User: What is the target, and where does the nanobody sit on it?

Advisor: The target is an IS200/IS605 family transposase from FCB group bacteria. The site is a mostly helical surface near its C-terminus, mixing charged and hydrophobic side chains.

User: Here are the sequences, both numbered sequentially, with no antibody scheme.

Target: MANTYTQLYIHIIFATKTRMGVISPQWQEDLYKYISGIIKNRKQKLYIINGMTDHIHILVSMSPDLSVSDLVRDVKAVSSKYINENKLVAGRFEWQRGFGAFSVSPSKLESVIDYIKDQEEHHRIKSFREEYEWLLKAHAVDYDPRYIIDSEE

Starting nanobody: QVQLQESGGGVVGPGGSLRLACAFSGRIDSIFKLAWFRQTPGEERDFVAAINWLYGFTSYGDFVEGRFTITRDNAKNTVNLQMNFLKPEDTADYYCAARLLGSERGTYDYWGQGTQVTVSS

The two are predicted to dock like this:
Amino acid sequence: MANTYTQLYIHIIFATKTRMGVISPQWQEDLYKYISGIIKNRKQKLYIINGMTDHIHILVSMSPDLSVSDLVRDVKAVSSKYINENKLVAGRFEWQRGFGAFSVSPSKLESVIDYIKDQEEHHRIKSFREEYEWLLKAHAVDYDPRYIIDSEE
Amino acid sequence: QVQLQESGGGVVGPGGSLRLACAFSGRIDSIFKLAWFRQTPGEERDFVAAINWLYGFTSYGDFVEGRFTITRDNAKNTVNLQMNFLKPEDTADYYCAARLLGSERGTYDYWGQGTQVTVSS
């Protein structure tokens, strides 16, 4: 892109539809490799992907001509198809509707990478909902606690 | 090159309160996480509480049961541990520790000298 210079680092987070963790350690890394391919095919630069059994974090550098919503939609659609066609869960796998996305300054990039790497230690004590609410507050995002994550029975 | 110094330890009766402080200096912008651990003689260190430096997100060991609160004071370069409803089982040496950016997960790079907390029965 001639005469266009951008540095758009986005920290993306979203969760599975069910409250029970369904992303098994046995296939979790294969899922991350698959999602990495989706992001690369869209020509975006992935920095790190990590998560737990019920959610994932993605740190990506985005070009100015692709919306975050379009990237997330692709990742969700294609990865859920992959999970279901390979029967990786009992029943039907779905991602929760919605996602969080937060800009990251260059000076905070290493800190966010290490935060994402630290997910197992982080969630030994805290739930995904607690983490997500905290991220929303830390990034000064106004939100309604009743609608932060669709509750499923 | 982070220096850590604990203070605020002492003797208190059951149900009492103490406030520990950890003063830190040096390469403050390299800190990823600060934590408190405790140790009784002959035992391994137990995780007490931690605060993530980027987001201020806190975590606590199971035995804390809501009795302790970790906070930071950026103006004083300190991390504090407010300990309420103390029990004899909380008697230990309390250590402040720092994990730097880029360090191996689950490790702490710098440790203070410790401060003794004694809860008399």

Advisor: Every structure and outcome here is a computed prediction, untested by experiment.

User: What does F57->G in the nanobody's CDR2 do?

Advisor: It is predicted to impair binding. F57 rests against the target's H122, K126, E131 and W134. Glycine has no side chain to fill that space, which may be why no reliable pose emerges.

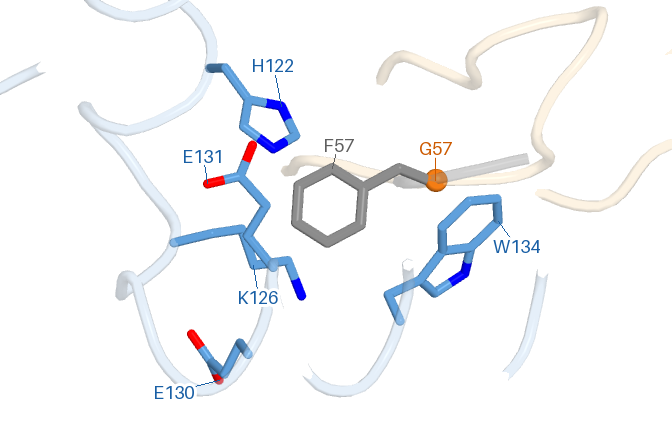
F57->G overlaid on the earlier pose near H122, K126, E131 and W134, with the old side chain gray, the new residue orange and target residues blue. Dashes in these pictures mark polar contacts in a single prediction; the text counts only contacts that most of the models share.

User: And L54->I, in the same loop?

Advisor: This substitution is also predicted to impair binding. L54 nestles against the target's K108, S111 and V112, whereas the variant's placement is uncertain. Isoleucine branches closer to the backbone, so shape may matter as much as hydrophobicity.

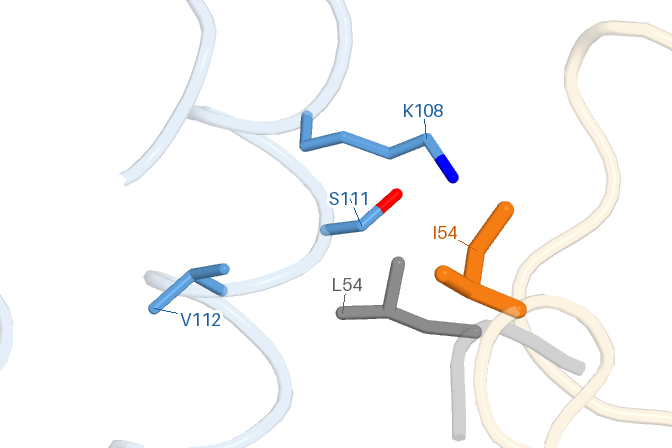
L54->I beside the target's K108, S111 and V112.

User: What about its neighbor, Y55->F?

Advisor: The prediction is impaired binding. Y55 lies against the target's Y115, L135 and H139, and phenylalanine gives no dependable pose. Only the hydroxyl is removed, though the contacts don't reveal its role.

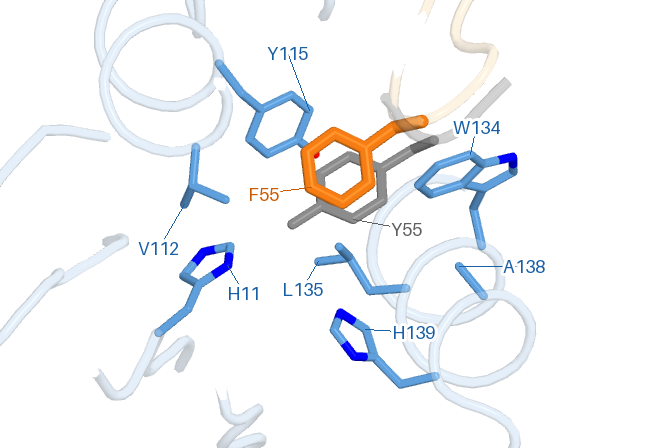
Y55->F among target residues including Y115, L135 and H139.

User: How does D109->N in CDR3 fare?

Advisor: Predicted binding is essentially unchanged. Neither side chain keeps steady contact with the target, although the nanobody's R105 loses its hydrogen bond to the backbone of target K117. The starting design remains the current lead.

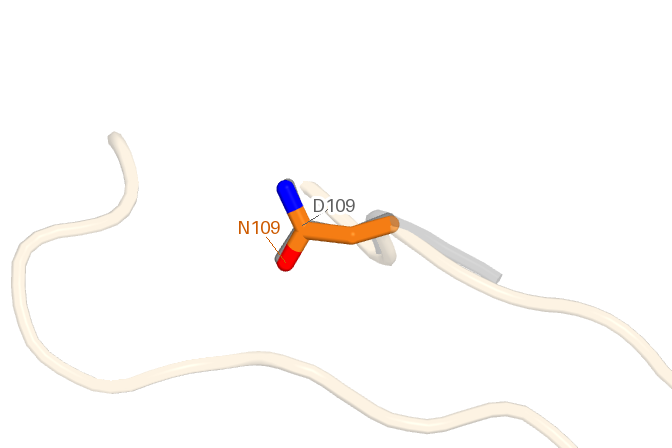
D109->N, with no target residue near enough to draw.

User: And R105->V, also in CDR3?

Advisor: That is predicted to improve binding, and it becomes the current lead. Arginine's hydrogen bond to the target's K117 backbone and salt bridge with E120 give way to valine packing against K117. Meanwhile, the nanobody's Y55 leaves H139 and gains a hydrogen bond from its own backbone to target W134. A compact nonpolar group may suit lysine's hydrocarbon stem better than a long, positively charged one.

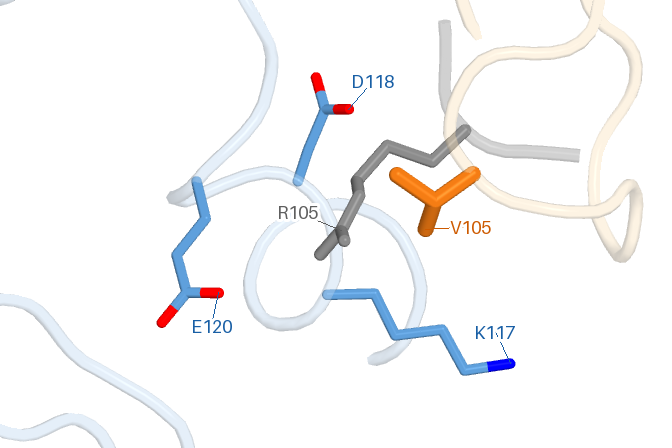
R105->V near the target's K117, D118 and E120.

User: What does Y55->H do on that background?

Advisor: It is predicted to impair binding severely. Tyrosine now touches the target's Y115, L135 and A138, besides bonding to W134. Histidine yields no trustworthy pose, perhaps because its smaller, more polar ring covers this hydrophobic patch poorly.

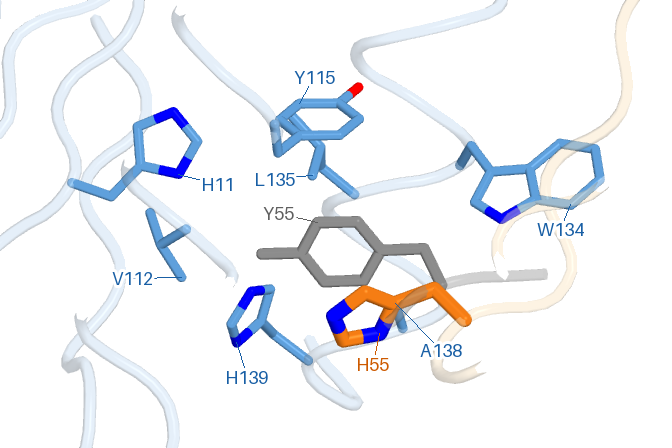
Y55->H overlaid on the earlier pose near the target's Y115, W134, L135 and A138.

User: How about F57->L?

Advisor: Binding is predicted to stay about level, so the current lead keeps F57. Leucine retains the target's W134 and trades K126 and E131 for Y115, which the nanobody's L54 now also touches. An aromatic ring seems dispensable here.

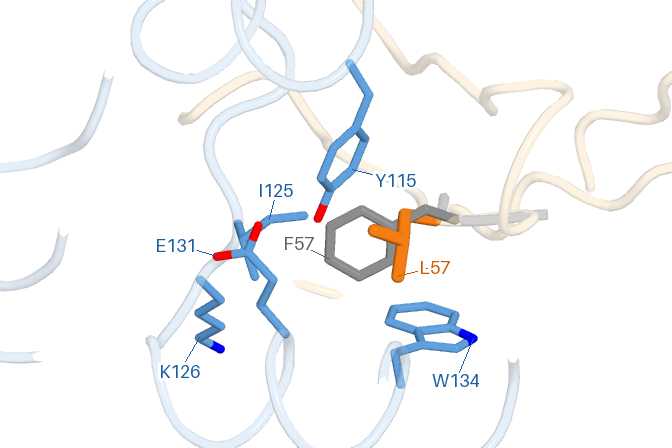
F57->L with the target's Y115, K126, E131 and W134.

User: What happens with K33->L in CDR1?

Advisor: The predictions show sharply impaired binding. K33 forms a salt bridge with the target's D118. Leucine cannot pair with a carboxylate, which probably explains why the variant has no convincing placement.

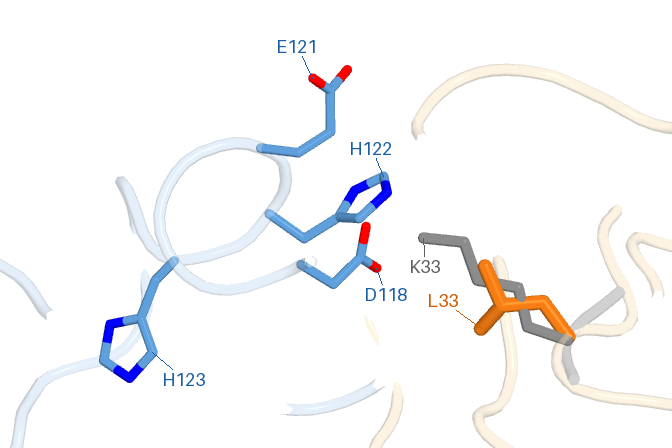
K33->L near the target's D118, E121 and H122.

User: And L101->A in CDR3?

Advisor: This too is predicted to impair binding greatly. L101 leans on the target's E110 and S111, and with alanine the pose becomes uncertain. A methyl group is probably too short to reach that stretch of helix.

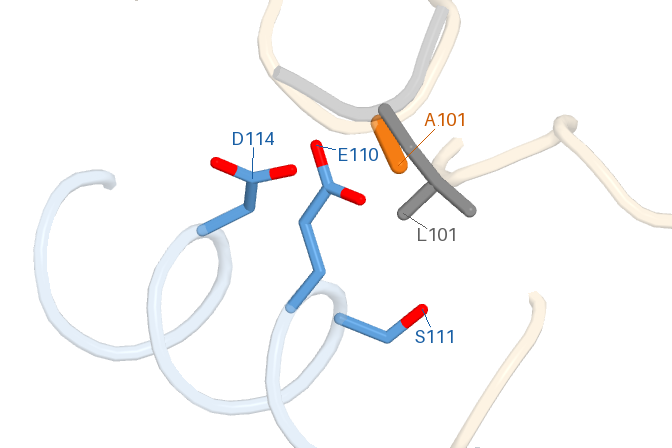
L101->A beside the target's E110, S111 and D114.

User: What does F57->M give?

Advisor: Methionine is predicted to improve binding and joins V105 in the current lead. Phenylalanine contacts the target's K126, E131 and W134, while methionine contacts Y115, H122, W134 and L135. Leucine also reaches Y115 without benefit, so the advantage may come from a flexible, unbranched chain extending to L135.

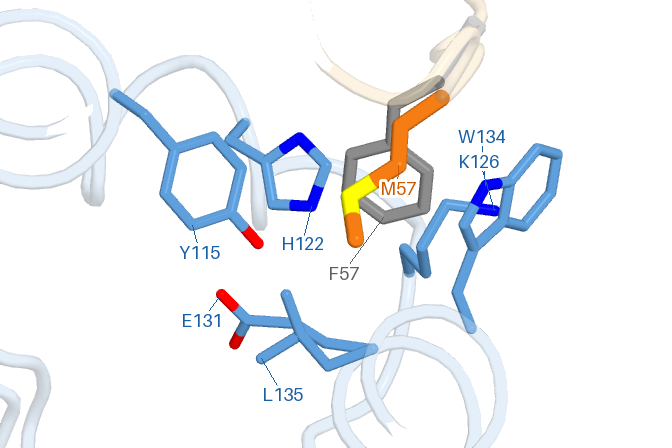
F57->M among target residues including Y115, H122, W134 and L135.

User: With M57 in place, how does Y55->H do?

Advisor: Again it is predicted to impair binding heavily. Tyrosine covers the target's Y115, L135, A138 and H139 and keeps its backbone bond to W134. Histidine has no reliable pose, so changing the nearby side chain does not appear to rescue it.

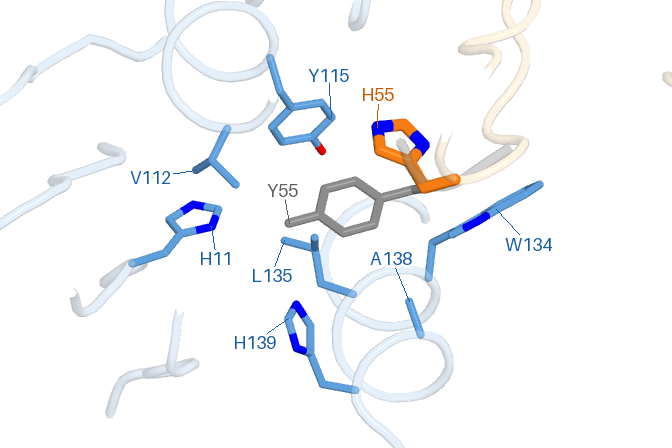
Y55->H overlaid on the earlier pose near the target's Y115, L135, A138 and H139.

User: And K33->N?

Advisor: This round is predicted to impair binding substantially. In the current lead, K33 forms salt bridges with the target's D118 and E121, whereas asparagine makes no lasting contact. The nanobody's M57 picks up target K126 and V105 picks up D118, apparently without compensating. Polarity alone seems insufficient.

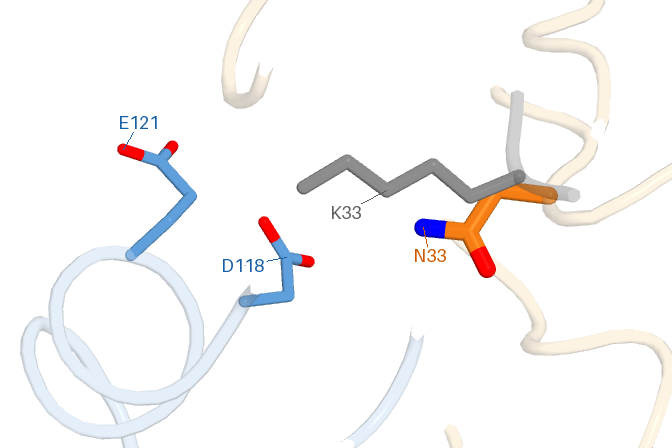
K33->N near the target's D118 and E121.

User: What about T58->P in CDR2?

Advisor: Proline is predicted to improve binding and is carried into the current lead. Threonine's backbone hydrogen bond to the target's K126 is replaced by proline packing against W134. The nanobody's M57 gains contact with K126, while Y55 loses A138. Proline rings often sit well against tryptophan, and their rigidity may also steady the loop.

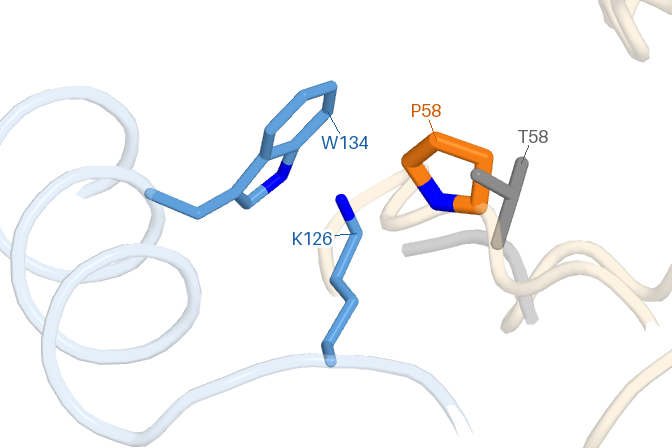
T58->P beside the target's K126 and W134.

User: How does Y55->R turn out?

Advisor: Binding is predicted to be strongly impaired. Tyrosine's packing with the target's Y115, L135 and H139 and its backbone bond to W134 give way to an uncertain pose. With phenylalanine and histidine also faring worse, this patch seems to favor tyrosine's combination of ring and hydroxyl.

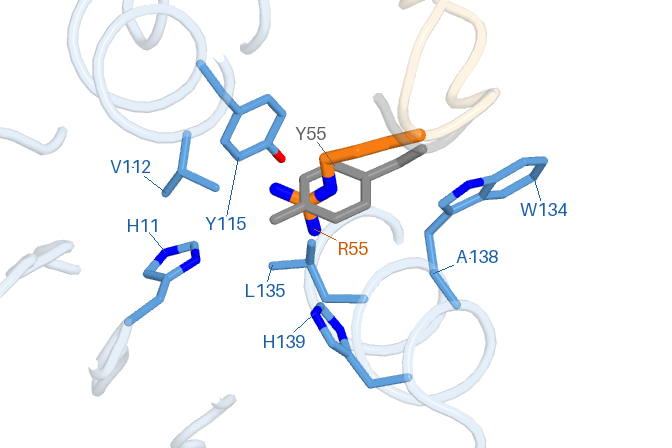
Y55->R overlaid on the earlier pose near the target's Y115, W134, L135 and H139.

User: And M57->W?

Advisor: Tryptophan is predicted to impair binding by a wide margin. It keeps methionine's contacts with the target's K126, E131 and W134, but exchanges Y115 and L135 for H122 and E130. The nanobody's Y55 shifts from H139 toward W134 and A138, and its S59 loses target I125. The bulky ring probably cannot fit where methionine does, and it disturbs its neighbors.

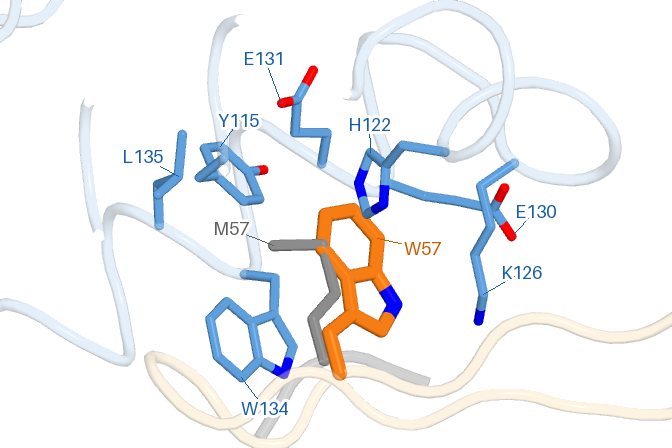
M57->W among target residues including Y115, H122, E130, W134 and L135.

User: What does K33->D do?

Advisor: It is predicted to impair binding drastically. The salt bridge with the target's D118 disappears, aspartate finds no stable partner, and the nanobody's S59 loses target I125. A negative charge likely repels D118 and E121. Together with leucine and asparagine, this suggests a need for lysine's positive charge and reach.

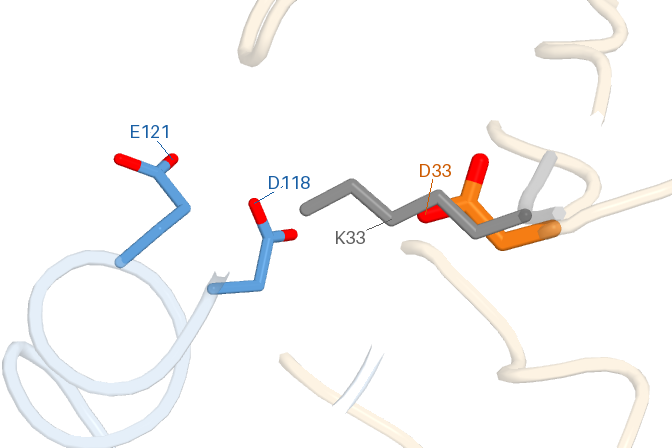
K33->D near the target's D118 and E121.

User: Which design comes out best overall?

Advisor: The one carrying F57->M/T58->P/R105->V. It is predicted to bind far better than the start, with moderate confidence in the modelled interface.

Final nanobody: QVQLQESGGGVVGPGGSLRLACAFSGRIDSIFKLAWFRQTPGEERDFVAAINWLYGMPSYGDFVEGRFTITRDNAKNTVNLQMNFLKPEDTADYYCAARLLGSEVGTYDYWGQGTQVTVSS

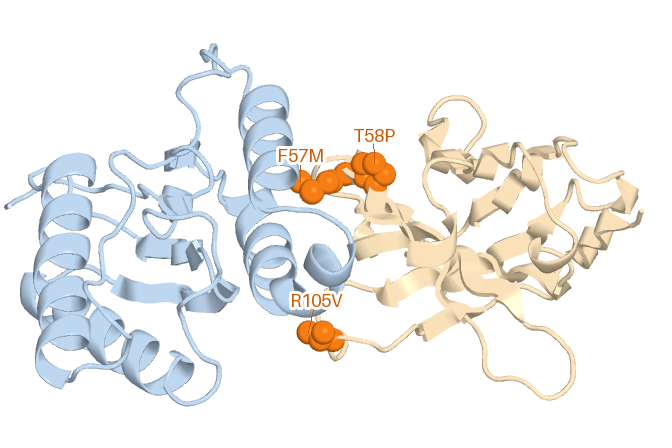
The final complex, with the target pale blue, the nanobody pale orange and the side chains of F57->M/T58->P/R105->V as orange spheres.

User: So what does this target want from a binder?

Advisor: The predictions favor a positive charge facing the target's D118, supplied by the nanobody's K33 alongside R99. Over the target's Y115, W134, L135 and H139, they favor a CDR2 with tyrosine at 55, flexible methionine at 57 and proline at 58. Along the helix from target K108 to K117, they favor nonpolar side chains: leucine at binder positions 54 and 101, and valine at 105.

The nanobody's F32 also lies against target D114, Y115 and D118, its G102 backbone bonds to D114, and its F47 and S59 touch I125. Like R99, these are never substituted, so their importance is untested.

The predictions argue against a neutral or acidic residue at binder position 33, isoleucine at 54, phenylalanine, histidine or arginine at 55, glycine or tryptophan at 57, and alanine at 101.